The binder covers a patch of mixed character on a Micrococcales protein containing a pyridoxamine 5'-phosphate oxidase N-terminal domain. Loops supply most of this surface, with contributions from strands and helices, and they present aromatic and small aliphatic side chains alongside charged and polar ones. The binder is an antibody Fv, numbered sequentially along each chain.

Target sequence: MTAQPEIPAEYADLLEIPVASLSTVGPSGYPQVSAVWFLAEDGRIKTSIHESRQKFKNAVRTGKATWLFVDPANPYRTLEIRGDVSVEEDFPALDFMRRQFAKYGTSPEEFQGEKDEGRKVLVVTPVRVRTWG

Starting design: VH: QVQLQESGPGLVKPSETLSLTCTVSGGSMNIKTALWTWIRQSPGKGLEWIGHIDGGGITDYNPSLKSRLTISIDTSKTQFSLKLSSVTAADTAIYYCVRALWPVSVIIWGQGTMVTVSS VL: DIQMTQSPSSLSASVGDRVTITCQASQDVDDDLNWYQQKPGKAPKLLIYDAAILQTGVPSRFSGSGSGTDFTFTISSLQPEDIATYFCQHDYATPWAFGGGTKVEIK

The predicted pose of the binder on its target:
């Protein structure tokens, strides 16, 4: 099974940066882009997100999202991942949220937002990978 | 648990420099996306964002205060500070230090400390 | 800079009443709009973030709605402990800005 494109090893460090851009398409057809916490696992890009957020609704409705990773030290070095969206459950254990928040030196206990059954994992499986720099 | 506590003189004379320190306990200042923030609250202007500094020393200041403002961080002492020069009565306020994690809603407020600018 | 215009500046209502507070941003702030409660002598307490998402531990009678420039905060059934001043705040860009506040009292 080799349908998923490979992320070049020399760009794997960009999956460790703290913040990346997530692009989704809103109901009006305009793209929406925002800075997002994330964690790369198992060749996929994941983020803990509450189902009430517009970017979650956009991604689930279209089934598609794009991540852009820009090297903080070199703005000409970038990694773009276009992919298919799926949703994983994380409530009540919040195991994924705990793993993601550990990257940022914090935990679900310090998070002031909702940690109910609407706390999901938005998963993007790469379909197209593009690099510069 | 992370806690923030403001300290400094409660009374400052006009034209002098207001100087406050926020001491952070129960955690480190090495969090990659933390913004160490000052906010004040006064009867005249309500709640006002003053500015912030990240762990690497990058600052962002309210344009209304920028010419008089310095925010500094000392990660070895787990502290960050505010200096506001040439104060007037309009700078009388409760000053809060705040930790905000960008871009997620993880925010911790200090207790606040009253600073009065008076002769 | 983005300004927040909050209304009303004060209101008085009976226990059990529905209370509505509005905020208008001077430009589109997406859903980057937060609501705070402040009681005398205390720091502001975040109740709602990203326009509509309730903080952990905040009672379900509190809610928020809106996006873009127009936002609404609602207390569905006012309780005595809800006496406080409420503020909206955007964090869409710096400088952050707060609304002027709404003082809520019981008749």
């Amino acid at each position: 099974m080799t349908a998923q494109p490979e992320i070049p090893a020399e760009y794997a460090d960009l999956l460790e940066i703290p913040v990346a851009s997530l692009s989704t398409v809103g109901p009006s057809g305009y793209p929406q882009v925002s800075a997002v916490w994330f964690l790369a696992e198992d060749g996929r890009i994941k983020t803990s997100i509450h189902e009430s957020r517009q970017k979650f609704k956009n991604a689930v409705r279209t089934g598609k999202a794009t991540w852009l990773f820009v090297d903080p030290a070199n703005p000409y070095r970038t990694l773009e991942i276009r992919g298919d969206v799926s949703v994983e459950e994380d409530f009540p254990a919040l195991d994924f949220m705990r793993r993601q928040f550990a990257k940022y030196g914090t935990s679900p206990e310090e998070f002031q937002g909702e940690k109910d059954e609407g706390r999901k994992v938005l998963v993007v499986t790469p379909v197209r990978v593009r690099t510069w720099g | 648990q992370v806690q923030l506590q403001e300290s400094g003189p409660g009374l400052v004379k006009p034209s002098e420099t207001l100087s406050l320190t926020c001491t952070v306990s129960g955690g480190s200042m090495n969090i990659k996306t933390a913004l160490w923030t000052w906010i004040r609250q006064s009867p005249g202007k309500g709640l006002e964002w003053i500015g912030h500094i990240d762990g690497g020393g990058i600052t962002d200041y309210n344009p209304s205060l920028k010419s008089r403002l310095t925010i500094s961080i000392d990660t070895s002492k787990t502290q960050f500070s505010l200096k506001l020069s040439s104060v007037t009565a309009a700078d009388t306020a409760i000053y809060y230090c705040v930790r905000a994690l960008w871009p997620v809603s993880v925010i911790i407020w200090g207790q606040g400390t009253m600073v009065t600018v008076s002769s | 800079d983005i300004q927040m215009t909050q209304s009303p500046s004060s209101l008085s209502a009976s226990v059990g009443d529905r209370v509505t507070i509005t905020c208008q941003a001077s430009q589109d702030v997406d859903d980057d709009l937060n609501w705070y409660q402040q009681k005398p002598g205390k720091a502001p307490k975040l109740l709602i973030y990203d326009a509509a998402i309730l903080q952990t531990g905040v009672p379900s009678r509190f809610s928020g709605s809106g996006s873009g420039t127009d936002f609404t905060f609602t207390i569905s059934s006012l309780q005595p402990e809800d006496i406080a001043t409420y503020f909206c705040q955007h964090d869409y860009a710096t400088p952050w800005a707060f609304g002027g506040g709404t003082k809520v009292e019981i008749k």

At the outset, heavy CDR-H3 lies against target V19, A35, W37 and F111, while the light chain meets target R53 and the loop from Q112 to E114. All structures and outcomes described here are computed from predicted interfaces, and none is measured.

The heavy L101->S/light D50->E variant is predicted to bind far less tightly than the starting design. Heavy L101, in CDR-H3, rests against target W37 and T106, and light D50, in CDR-L2, forms a salt bridge with target R53. The variant cannot be placed reliably on the target. Serine gives up hydrophobic surface and glutamate moves its charge farther out, so either could be responsible. The starting design remains the current lead.

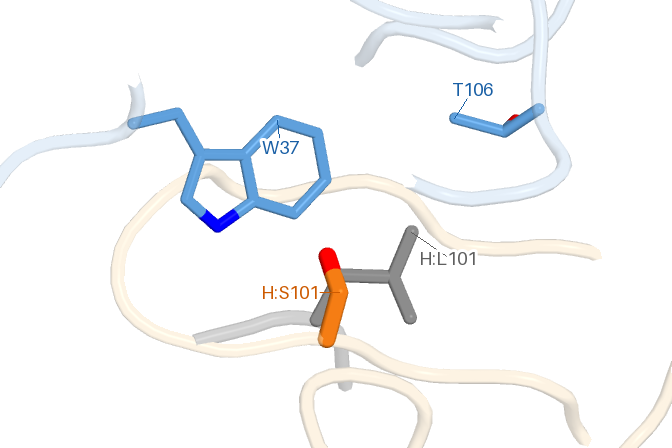
Heavy L101->S beside target W37 and T106, with the old side chain in gray, the new one in orange and target residues in blue. Only one of the repeated predictions is pictured each time, with dashes for its possible hydrogen bonds; only those that persist from model to model count as bonds in the text.

When light Q55->R/light T56->D is applied, binding should stay about the same. In CDR-L2, light R55 still touches target Q112 but loses the glutamine's hydrogen bonds to it. Light D56 keeps the backbone bond with target Q112 and exchanges a hydrogen bond to target G113 for a salt bridge with target K115. Gains and losses may cancel, and neither mutation is kept.

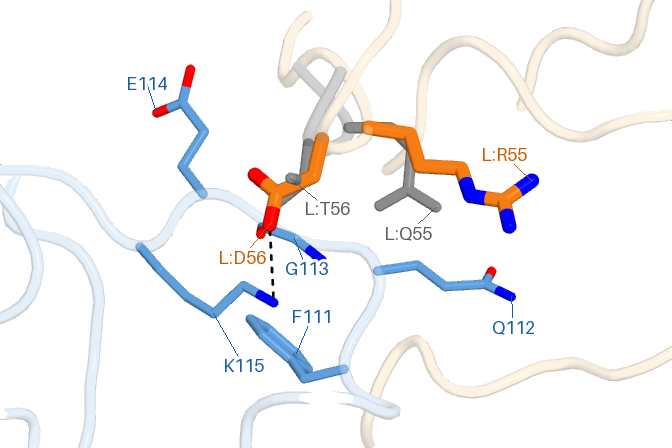
Light Q55->R/light T56->D along the target loop from F111 to K115.

Against the current lead, heavy S105->L/heavy I107->Y is predicted to leave affinity essentially unchanged. Heavy S105 only grazes the target, whereas leucine lies against target Q112 and shares a backbone hydrogen bond with it. Heavy position 107 bonds to that same residue through its main chain before and after. The added CDR-H3 contact brings no evident benefit, and the lead stands.

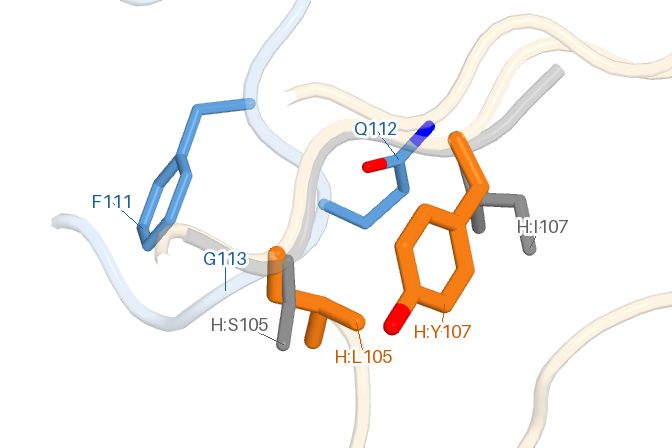
Heavy S105->L/heavy I107->Y near target F111, Q112 and G113.

Given heavy W102->F/heavy V104->I, binding is expected to improve greatly. Both CDR-H3 positions keep their partners: heavy F102 contacts target V19 and A35 and bonds through its backbone to target W37, while heavy I104 contacts target W37 and F111. Elsewhere, heavy K32 gains hydrogen bonds to the backbone of target K103 and Y104 and settles against the latter, while heavy I107 loses its bond to target Q112. A smaller ring and a larger aliphatic group may fit this hydrophobic patch more closely, although their contributions cannot be separated. This design becomes the current lead.

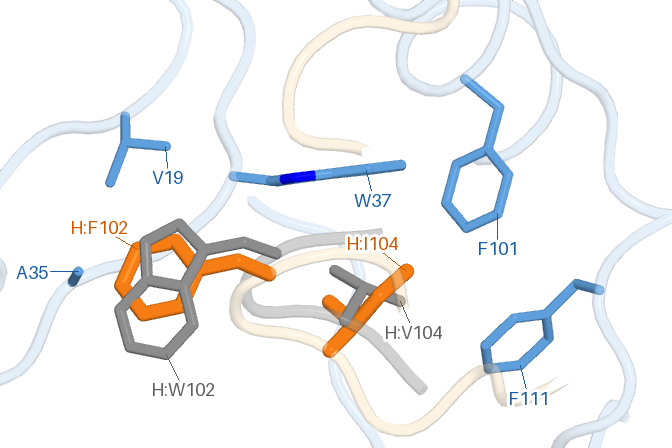
Heavy W102->F/heavy V104->I among target V19, A35, W37, F101 and F111.

In this binder, heavy K32->V/heavy I108->N sharply reduces predicted binding. Heavy K32, in CDR-H1, engages target K103 and Y104, whereas heavy I108, in CDR-H3, scarcely reaches target Q112. No dependable complex emerges for the variant. Valine may be too short to replace the lysine, or asparagine may unsettle the base of CDR-H3. Both mutations are discarded.

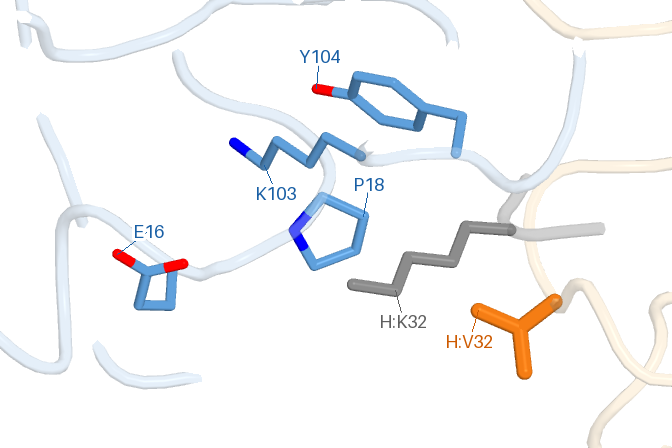
Heavy K32->V laid onto the earlier design's pose, near target E16, P18, K103 and Y104.

The heavy F102->W/light A93->V variant is modelled as binding much less tightly than the current lead. Tryptophan returns to the position facing target V19 and A35, while light A93, in CDR-L3, has no consistent target contact to lose. The variant's placement is uncertain, so crowding by the larger ring is only one possibility, alongside an indirect effect of valine. The lead is retained.

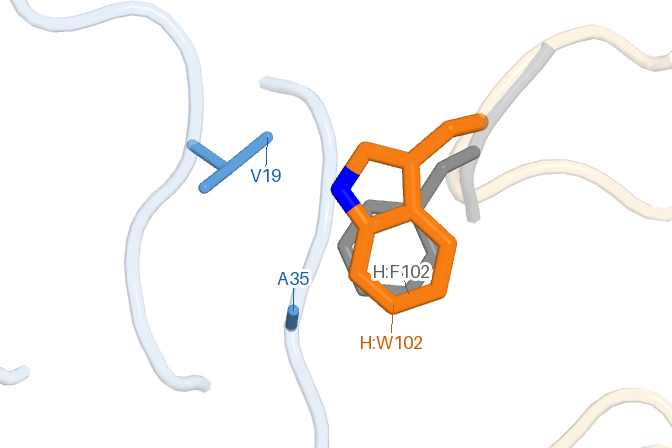
Heavy F102->W beside target V19 and A35.

When heavy F102->W/light V29->I is applied, binding is expected to weaken substantially. Heavy W102 keeps the phenylalanine's contacts, and light position 29, in CDR-L1, has no lasting contact in either form. However, heavy K32 loses its bond to target K103, light D31 its salt bridge with target R53, and light T56 its backbone bond with target Q112. The shared reversion in this design and the previous one suggests that phenylalanine suits the lead better, though each carries another mutation. The lead keeps heavy F102 and light V29.

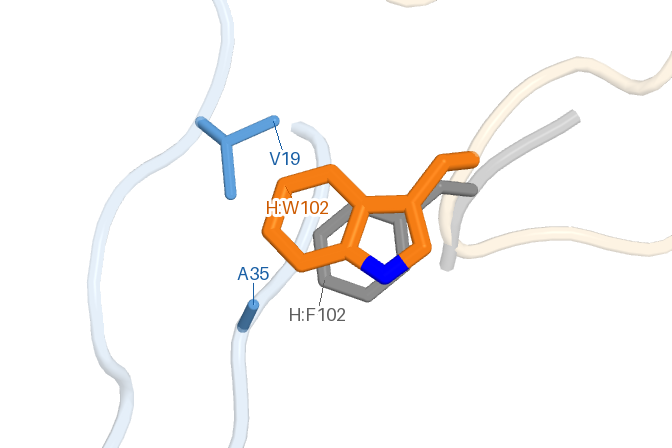
Heavy F102->W with target V19 and A35 alongside.

Relative to the current lead, heavy P103->F/heavy I108->L is predicted to give a far poorer binder. Heavy P103 nestles against target A35, V36 and W37, while heavy I108 is peripheral. Proline is compact and restrains the backbone, so phenylalanine could both crowd the target and reshape CDR-H3. Without a trustworthy structure for the variant, this remains an inference, and the leucine may also contribute. Neither is adopted.

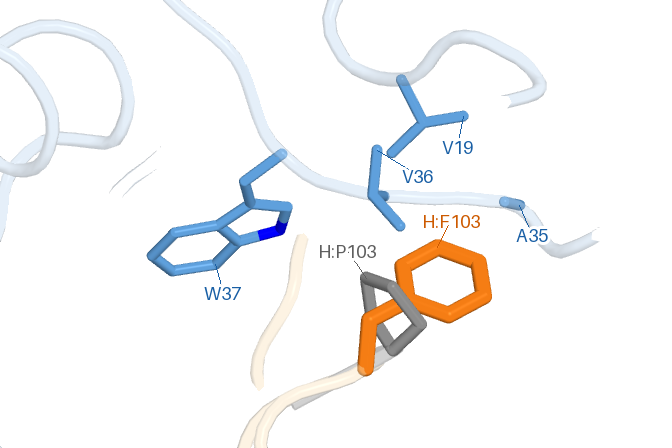
Heavy P103->F near target V19, A35, V36 and W37.

Given heavy I104->Y/light Q55->N, expected binding is greatly diminished. Heavy Y104 still meets target W37 and F111, but the shorter light N55 loses the hydrogen bond and close contact with target Q112. Heavy T33 also parts from target Y104, light D31 loses its salt bridge with target R53, and light T56 its backbone bond with target Q112. Such scattered losses could reflect a bulky tyrosine disturbing the fit, although the asparagine cannot be excluded. The lead is unchanged.

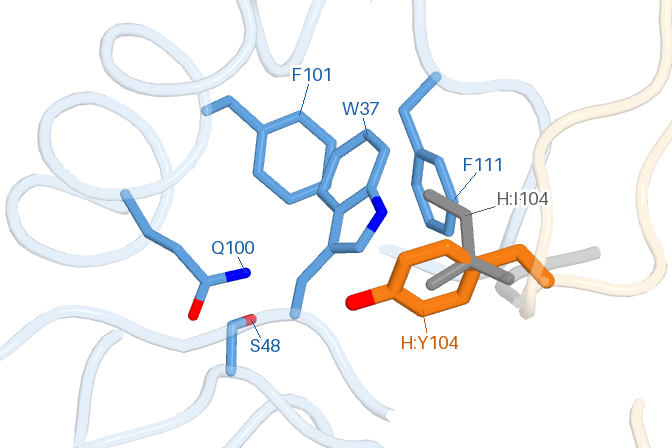
Heavy I104->Y among target W37, S48, Q100, F101 and F111.

In the current lead, heavy L101->R/light I53->L severely reduces computed binding. Heavy L101 lies on target W37, and light I53, in CDR-L2, on target H50 and R53. The variant has no well-defined bound arrangement. Arginine brings charge to a hydrophobic contact, and leucine branches differently from isoleucine, so either might spoil the packing. The pair is set aside.

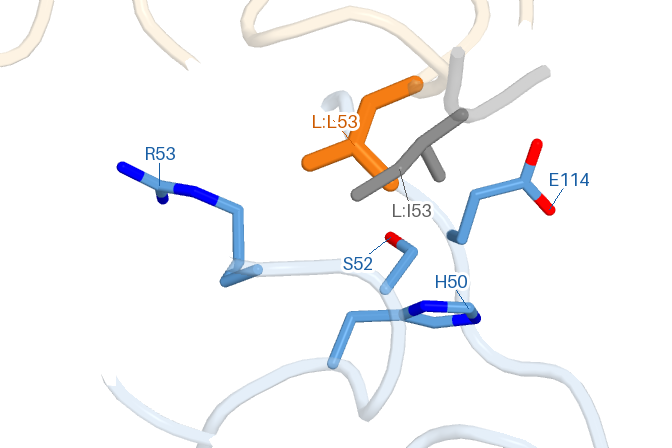
Light I53->L beside target H50, S52, R53 and E114.

The heavy V106->I/light D31->N variant is predicted to hold the target far less tightly than the current lead. Heavy V106, in CDR-H3, touches target F111, while light D31, in CDR-L1, pairs with target R53 and bonds to the backbone of target Q54. The new contacts cannot be assigned with confidence. Asparagine lacks the charge needed for the salt bridge, and isoleucine may overfill the valine's space. Neither is carried forward.

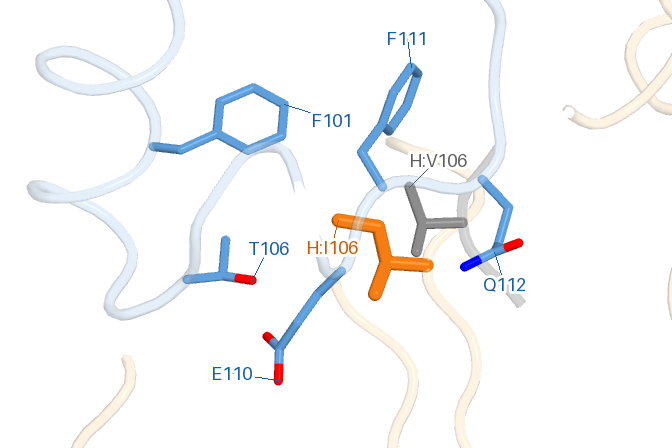
Heavy V106->I near target F101, T106, E110, F111 and Q112.

When light Q55->L/light A93->S is applied, predicted binding strengthens. Light L55 gives up the glutamine's contacts with target Q112 and only brushes target E110, F111 and G113, while light position 93 still has no stable contact. Heavy P103 also loses target V36, and light Y49 loses target G113 and E114. These changes do not explain the gain. The design becomes the current lead.

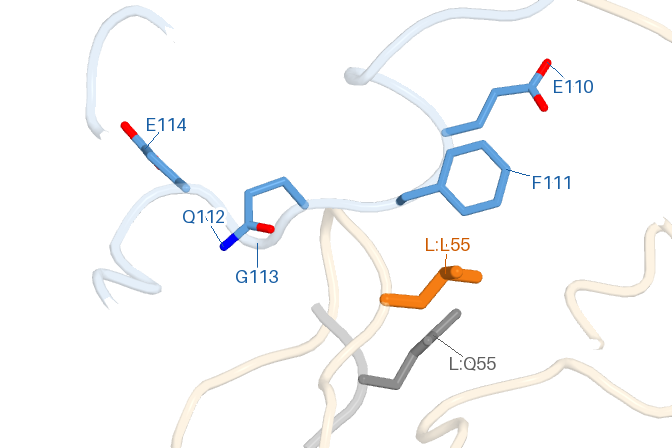
Light Q55->L along target residues E110 to E114.

Against this lead, heavy V106->F/light L54->P is predicted to yield a much poorer binder. The binder shifts on the target, heavy F106 fails to keep the valine's contact with target F111, and heavy I104 leaves target W37. In CDR-L2, light P54 loses the leucine's marginal contact with target F111 and G113. The ring may be too large, consistent with the earlier isoleucine design, or proline may distort CDR-L2. Both mutations are dropped.

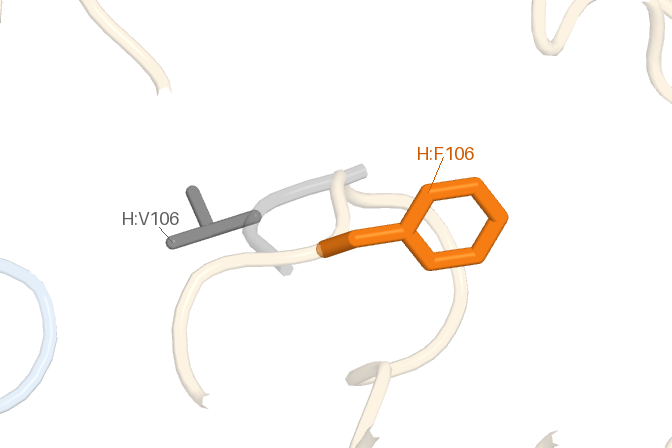
Heavy V106->F, with the old binder laid onto the new pose and no target residue close enough to be drawn.

Given heavy I58->R/light Y49->P, binding is expected to improve. Heavy position 58, in CDR-H2, makes no persistent contact before or after. In the framework, light Y49 contacts target F111 and hydrogen-bonds to target R119, and proline does neither. Heavy I104 also loses target F111. In exchange, light I53 gains target E114, and light L54 lies against target K115 and shares a backbone hydrogen bond with it. Proline may let CDR-L2 settle along this target loop, although an indirect role for the arginine remains possible. Both mutations are kept.

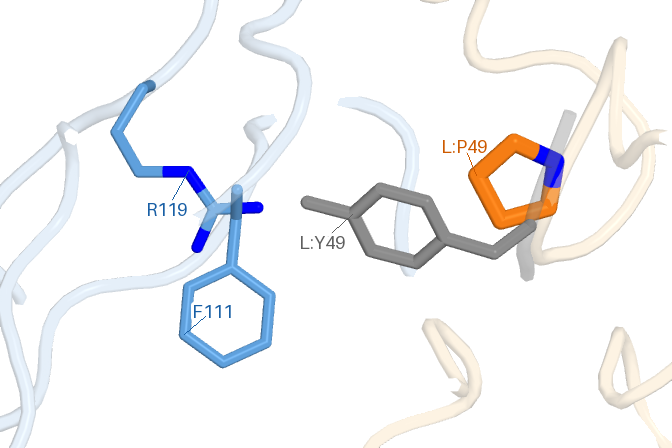
Light Y49->P near target F111 and R119.

The best design overall carries heavy I58->R/W102->F/V104->I and light Y49->P/Q55->L/A93->S. It is predicted to bind far better than the starting design, and its interface is modelled with confidence.

Final design: VH: QVQLQESGPGLVKPSETLSLTCTVSGGSMNIKTALWTWIRQSPGKGLEWIGHIDGGGRTDYNPSLKSRLTISIDTSKTQFSLKLSSVTAADTAIYYCVRALFPISVIIWGQGTMVTVSS VL: DIQMTQSPSSLSASVGDRVTITCQASQDVDDDLNWYQQKPGKAPKLLIPDAAILLTGVPSRFSGSGSGTDFTFTISSLQPEDIATYFCQHDYSTPWAFGGGTKVEIK

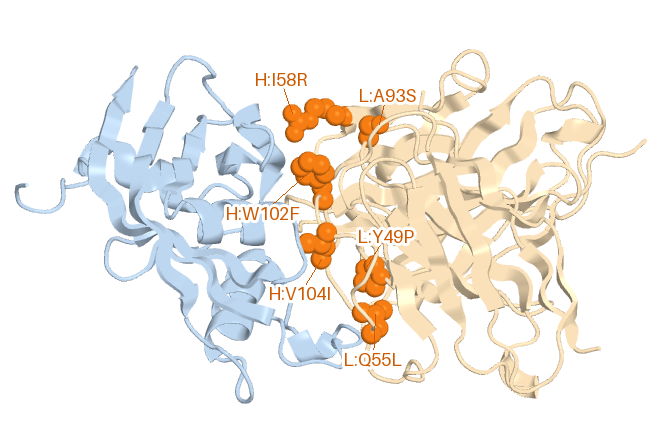
The final complex, with the target in pale blue, the binder in pale orange and side chains that differ from the start as orange spheres.

The predictions favor a closely fitted hydrophobic CDR-H3: leucine at heavy 101 against target W37 and F111, phenylalanine at heavy 102 against target V19 and A35, proline and isoleucine at heavy 103 and 104 against target W37, and valine at heavy 106 against target F111. Heavy T33 adds contact with target Y104. Acidic side chains at light 31, 32 and 50 complement target R53. Aliphatic residues at light 53 to 55, followed by light T56, track the target loop from Q112 to K115 through packing and backbone hydrogen bonds.

Because every mutation is assessed with a partner, the cautions are provisional. The predictions disfavor designs that enlarge the final side chains at heavy 102, 103, 104 or 106, place a polar or charged residue at heavy 101, shorten heavy K32, or neutralize or lengthen the acidic side chains facing target R53.